Designing a minibinder against a DUF104 domain-containing protein

The target is a DUF104 domain-containing protein from Chloroflexota.

Target sequence: MIYKVSYVVVGKKHPGEIINMDTPPRVGDRVQLGDEMFEITEVVDLMPPRGEFAYLHATCRPVKQTSSTTETEDH

Starting binder sequence: QNYENILKRAVRVFKNFLKRKVPGDPDFIEFGEQYAQHVIQMPKDFYAMSSKSEAEEVFIAFYKGLLKIMRFVLKKKGLSFKEFMKEVNKALNQ

This is the structural model for those sequences.
Amino acid sequence: MIYKVSYVVVGKKHPGEIINMDTPPRVGDRVQLGDEMFEITEVVDLMPPRGEFAYLHATCRPVKQTSSTTETEDH
Amino acid sequence: QNYENILKRAVRVFKNFLKRKVPGDPDFIEFGEQYAQHVIQMPKDFYAMSSKSEAEEVFIAFYKGLLKIMRFVLKKKGLSFKEFMKEVNKALNQ
């Protein structure tokens, strides 16, 4: 089963993305869209699965803002 | 048949409806448009792999899904789905 998920971002300007995934999206999950991390707040089934595909929409919002992408250790 | 054009017309009606009902909330209008627009993109690969009769079934399923998504978006602002459906049905019957 391939989950075709439409991610739509709220809380900032972002085009979202449609991604094929091996697991279904769930509320509370984190997803990376581009270089940014988001948290799924809503999941809506578009329709019952057809063939090998399931179709869903996921509303997501930015995770608590941090500008750091990595912590660089001098050790 | 041009199933993609039918979906596109419905999304255009939806965007215009949101613009009239919540003109002061452009972020919400963009959210609603993205939600609906993504539905148009989802079946493209499926049409290419389907027979003609199966393509009609896929269109019907995606159109019903599109309406479900639009209802979901309208509900967030307390907007009438029945009022919207009157406009979309009028537009598609012309």

Every effect reported here rests on a prediction of the complex, so structures and outcomes alike are computed rather than measured.

1. Introduce G65L and the prediction is a decline in binding. G65, in the binder's third helix, only grazes target L46. With leucine there, the binder cannot be placed on the target with confidence. A plausible inference is that glycine, lacking a side chain, allows a close approach that leucine obstructs. The starting design remains the current lead.

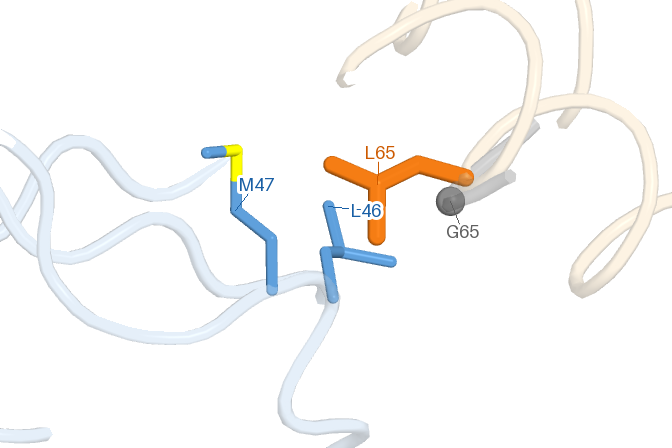
G65L beside target L46 and M47, with the old side chain in gray, the new one in orange and target residues in blue. These views use one predicted model apiece and draw its polar contacts as dashes; the text goes by what most predictions agree on, which may be fewer bonds.

2. On this prediction, Q34R with F62Y would make binding weaker. In the current lead, Q34 in the second helix hydrogen-bonds to the backbone of target H14, while F62 in the third rests against target L46, M47 and Y55. The variant yields no reliable model of the complex, so neither edit can be singled out. Both are dropped.

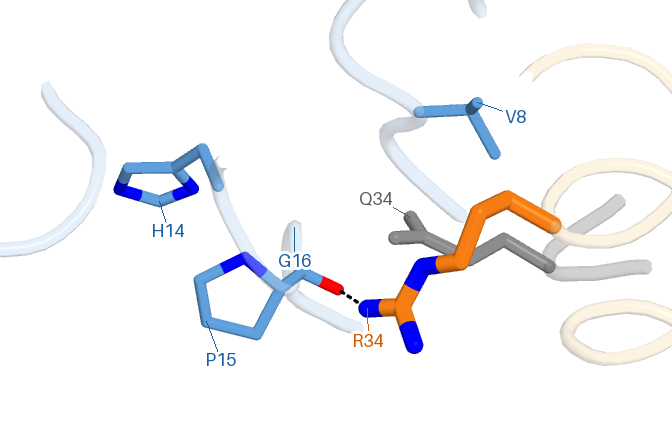
Q34R with target V8, H14, P15 and G16.

3. In the presence of F46D, predicted binding appears enhanced. The phenylalanine, in the binder's second helix, scarcely reaches target Y55. Aspartate hydrogen-bonds to that tyrosine and forms salt bridges with target K4 and R50, although binder E57 loses its own bridge to R50. A carboxylate seems better suited to this basic, polar patch than an aromatic ring. This variant becomes the current lead.

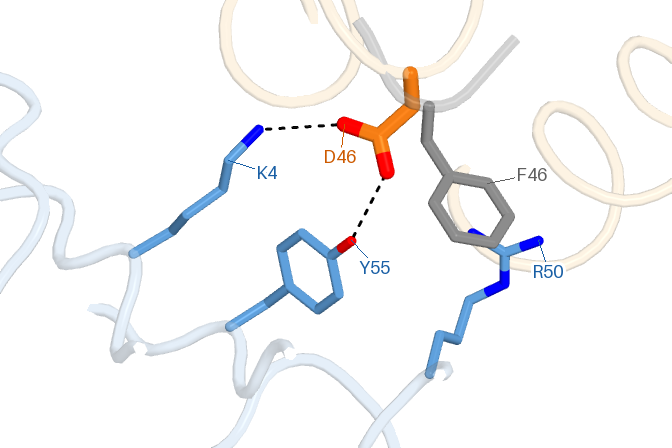
F46D with target K4, R50 and Y55.

4. Introduce Y35N and F72K, and modelled binding shows essentially no shift. In the second helix, asparagine preserves tyrosine's packing against target V8 and H57, and hydrogen-bonds to H57 but not T59. In the third, lysine retains phenylalanine's contacts with target E42 and V44 and adds a salt bridge to E42, while binder K76 loses its own. These exchanges may cancel, and neither edit is kept.

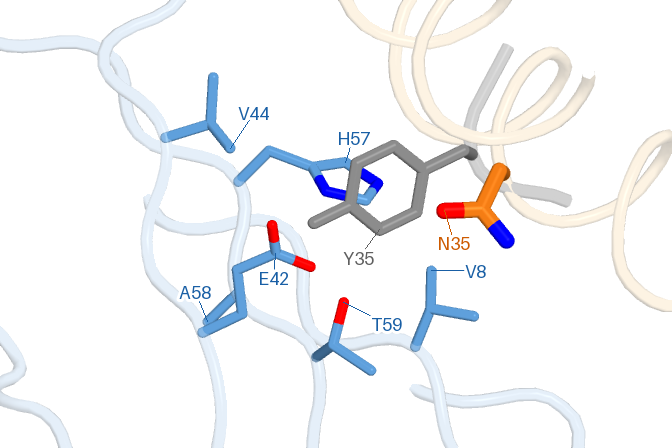
Y35N with target V8, E42, V44, H57, A58 and T59.

5. Y35K with D46E would, as predicted here, leave binding much the same. Both edits lie in the second helix. Lysine, like tyrosine, lies against target V8 and H57 and hydrogen-bonds to T59. Glutamate keeps the hydrogen bond to target Y55 but forfeits aspartate's salt bridges to K4 and R50. Binder D45 now pairs with target K4, perhaps compensating. The current lead stands.

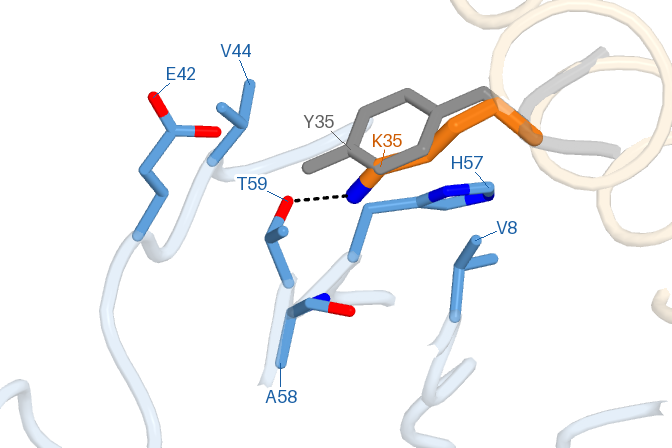
Y35K among target V8, E42, V44, H57, A58 and T59.

6. With V39I present, computed binding appears diminished. Valine in the second helix contacts target L46, and isoleucine also reaches target H57. Elsewhere, however, binder D46 loses its salt bridge to target K4, and binder M42 and F62 lose contact with target S6 and L46, respectively. The added bulk may displace its neighbours, and valine is retained.

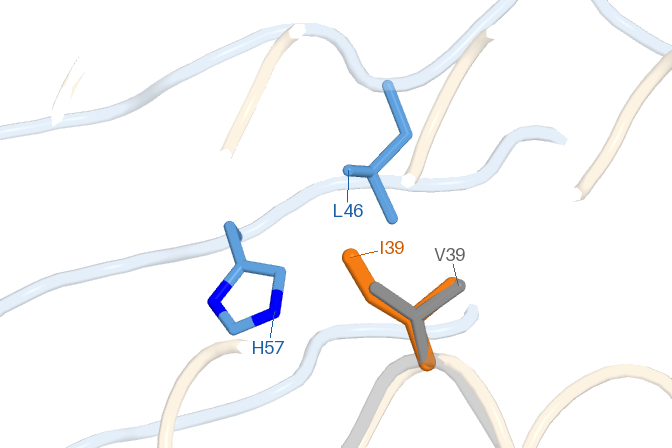
V39I with target L46 and H57.

7. Introduce F62Y alone and the result is a steep decline in predicted binding. The third-helix phenylalanine sits among target L46, M47 and Y55, whereas the tyrosine variant has no dependable placement on the target. The only difference is a hydroxyl group, which suggests that this largely hydrophobic site lacks either room or a hydrogen-bond partner for it. The edit is discarded.

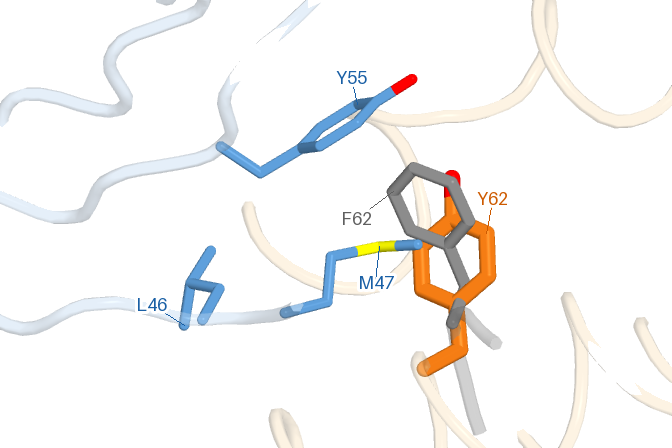
F62Y with target L46, M47 and Y55.

8. On this prediction, F31L would make binding stronger. The second-helix phenylalanine contacts target V10 and T59, while leucine settles against V8 and V10. Binder Q34 gains a hydrogen bond to the backbone of target P15, and binder K68 gains packing against target V44 and D45, though some other contacts lapse. The smaller aliphatic side chain may seat the helix better on the strand. F31L joins F46D in the current lead.

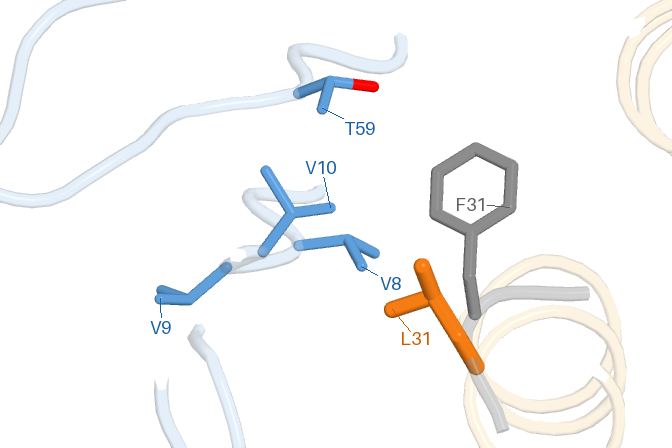
F31L with target V8, V9, V10 and T59.

9. In the presence of Y35R, modelled binding appears enhanced. Arginine preserves this second-helix position's packing against target V8 and H57 and its hydrogen bond to T59, adding a hydrogen bond to H57 and a salt bridge with E42. Lysine brought no gain when paired with D46E, so arginine's reach and hydrogen-bonding capacity may matter more than charge alone. The edit is carried forward.

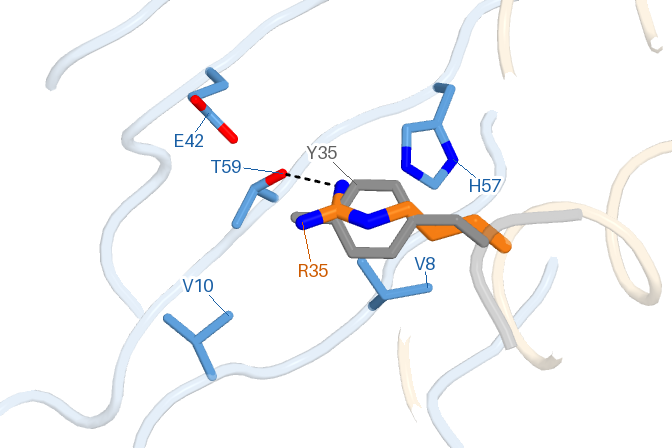
Y35R with target V8, V10, E42, H57 and T59.

10. Introduce Q34K and V39A, and binding is expected to decline. Both lie in the second helix. Glutamine touches target V8 and hydrogen-bonds to the backbone of H14 and P15, of which lysine keeps only the P15 bond. Alanine all but loses valine's contact with target L46. Either loss could be responsible, and neither edit is kept.

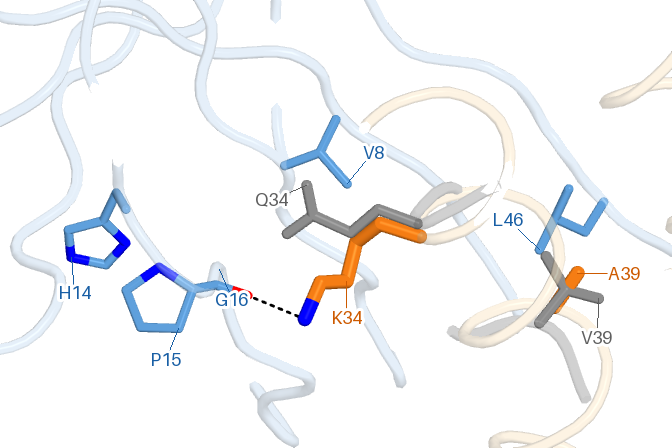
Q34K and V39A with target V8, H14, P15, G16 and L46.

11. According to the prediction, P43Y with S50A would make binding much stronger. Neither position contacts the target consistently, before or after. Binder Q41 and D46 gain packing against target I18 and Y55, respectively, while binder R35 loses its salt bridge to target E42 and binder I69 leaves target V44. These shifts do not readily explain so large a gain. Removing proline may regularise the second helix, but the loop edit S50A could also contribute. Both enter the current lead.

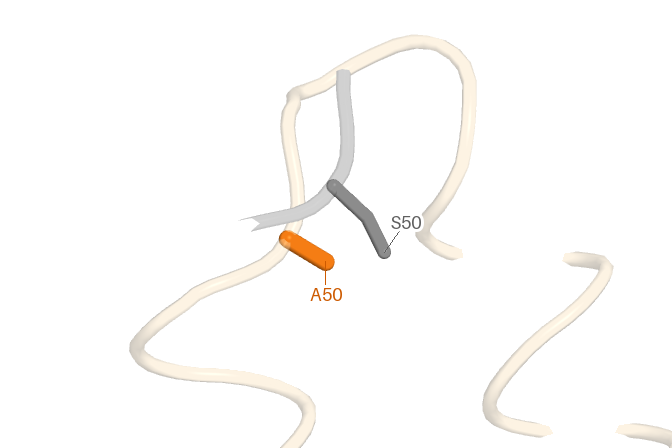
S50A, with no target residue near enough to be drawn.

12. With F62P and K76R in place, predicted binding appears diminished. Both lie in the third helix. Arginine maintains lysine's salt bridge with target E42, whereas proline keeps phenylalanine's contact with target M47 but loses Y55. Proline also tends to disrupt helices, making it the likelier cause, although this variant does not isolate it. The current lead is unchanged.

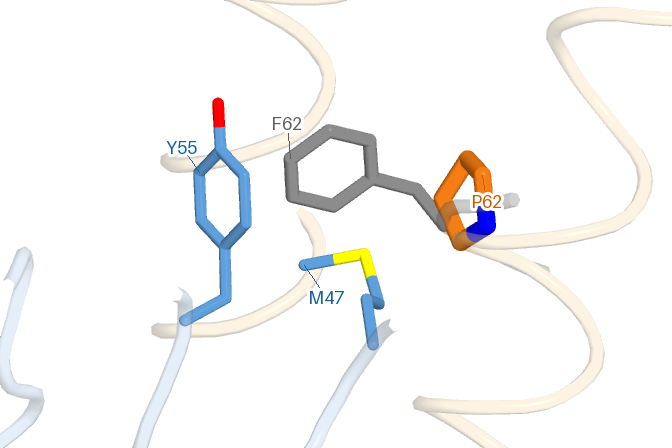
F62P with target M47 and Y55.

13. Introduce L31Y and H38Y, and computed binding declines sharply. In the second helix, Y31 keeps leucine's contact with target V8, reaches V10 and hydrogen-bonds to E42. Binder Y38 gains contacts with target V8 and E17 but lacks histidine's hydrogen bond to S6 and contact with G16. Binder Q34 and K68 also lose contacts. The larger rings may shift the binder unfavourably, though their effects cannot be separated. Both edits are dropped.

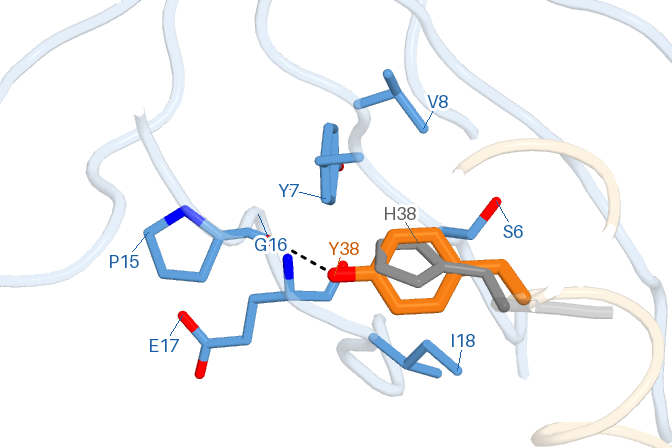
H38Y with target S6, Y7, V8, P15, G16, E17 and I18.

14. On this prediction, V58L would make binding no different. Valine in the third helix only brushes target R50, and leucine does the same. A longer hydrophobic side chain apparently finds little to engage beside this charged loop residue, and the current lead keeps valine.

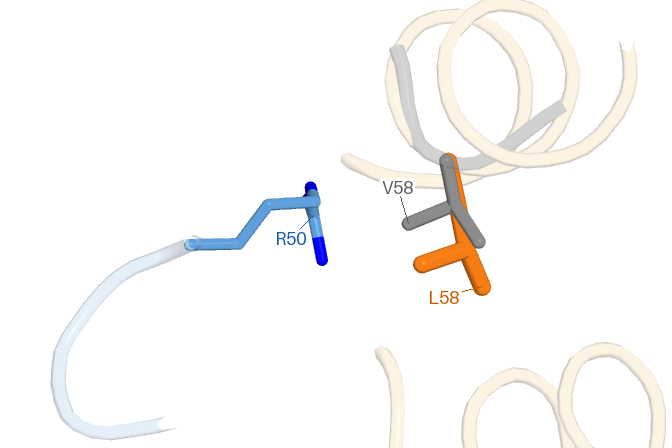
V58L with target R50.

15. In the presence of F72M, modelled binding appears unaffected. The third-helix phenylalanine lies against target E42 and V44, whereas methionine makes only glancing contact with these residues and target H57. Binder K68 also loses contact with target L46. Close aromatic packing therefore seems dispensable here, but without a gain the edit is not adopted.

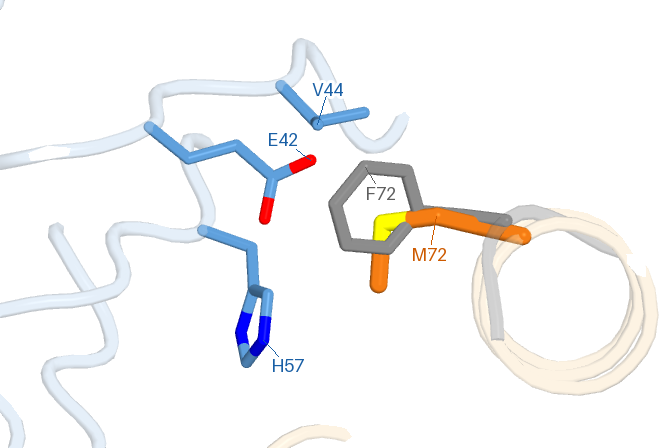
F72M with target E42, V44 and H57.

16. Introduce E57L and no real shift in binding is predicted. In the current lead this third-helix glutamate only skims target R50, its salt bridge having disappeared with F46D. Leucine makes no lasting contact with the target. The charge seems to contribute little by this stage, and the current lead stays as it is.

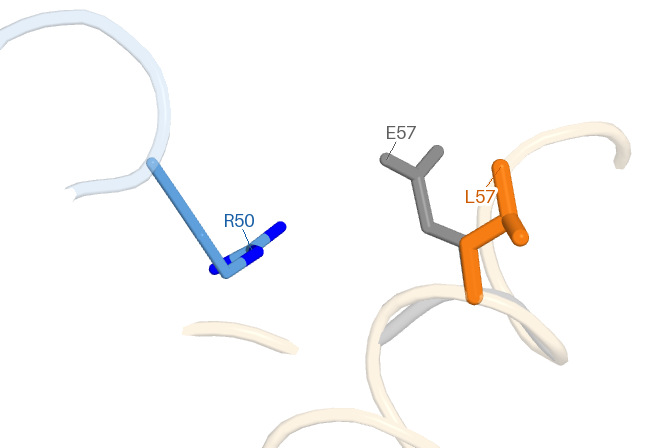
E57L with target R50.

17. As computed, E30Q would leave binding about the same. Glutamate in the second helix forms a salt bridge with target K13, a loop residue that neutral glutamine hardly touches. Binder Q34 and H38 also lose hydrogen bonds to the backbone of target H14 and P15, respectively. These polar contacts may be worth little in competition with water. The edit is not kept.

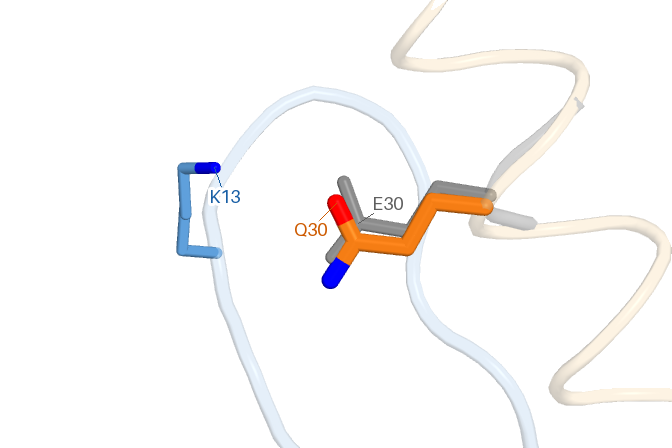
E30Q with target K13.

18. With K68M present, predicted binding appears unaffected. The third-helix lysine lies along target D45 and L46 and hydrogen-bonds to the D45 backbone. Methionine keeps only the L46 contact, so its nonpolar chain may be an adequate substitute for lysine's. The current lead retains lysine.

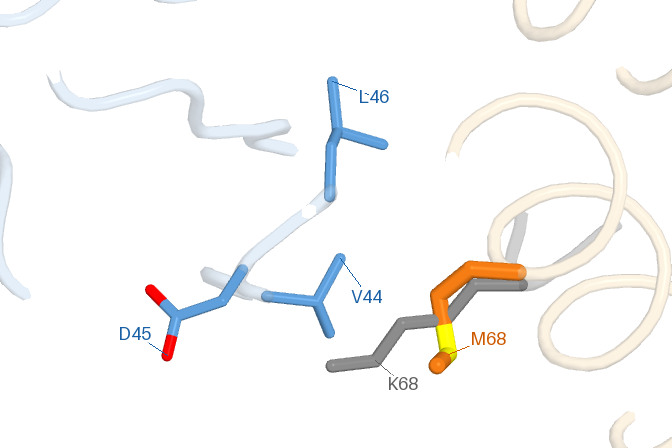
K68M with target V44, D45 and L46.

The best design overall is variant 11, which carries F31L, Y35R, P43Y, F46D and S50A. It is predicted to bind far better than the starting design, and its interface is modelled with confidence.

Final binder sequence: QNYENILKRAVRVFKNFLKRKVPGDPDFIELGEQRAQHVIQMYKDDYAMASKSEAEEVFIAFYKGLLKIMRFVLKKKGLSFKEFMKEVNKALNQ

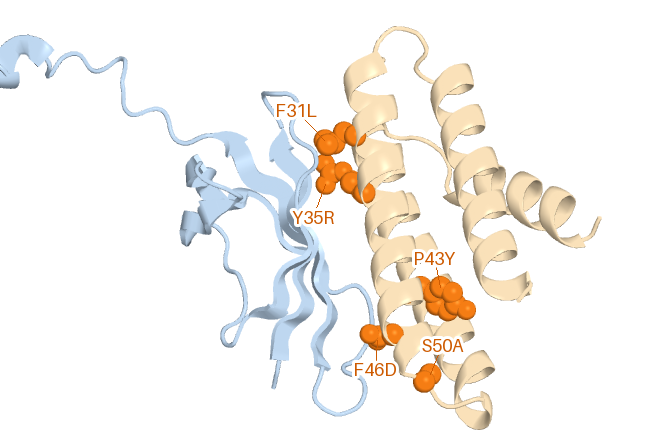
The whole final complex, with the target in pale blue, the binder in pale orange and side chains that differ from the start as orange spheres.

The predictions favour a binder whose second and third helices lie across the target's strands and adjoining loops, with closely fitted nonpolar side chains. These are leucine at binder position 31 against target V8, valine at 39 against target L46, and phenylalanine at 62 against target M47 and Y55, with glycine at 65 apparently leaving room for close approach.

Among polar side chains, they favour arginine at binder position 35, hydrogen-bonding to target H57 and T59, and aspartate at 46, engaging target K4 and Y55. Binder Q34 and H38, which bond to the target's H14–P15 backbone and S6, seem worth preserving, although each is replaced only alongside another edit. Tyrosine at 43 and alanine at 50 are strongly favoured as a pair, despite making no consistent target contact. Binder positions 30, 57, 58, 68 and 72 tolerate the substitutions tried.

The predictions argue against leucine at 65, isoleucine at 39 and especially tyrosine at 62. They also disfavour the pairs Q34K with V39A, F62P with K76R and, strongly, L31Y with H38Y. Against this target, modelled binding seems to depend more on how well a side chain fits than on how much surface it can reach.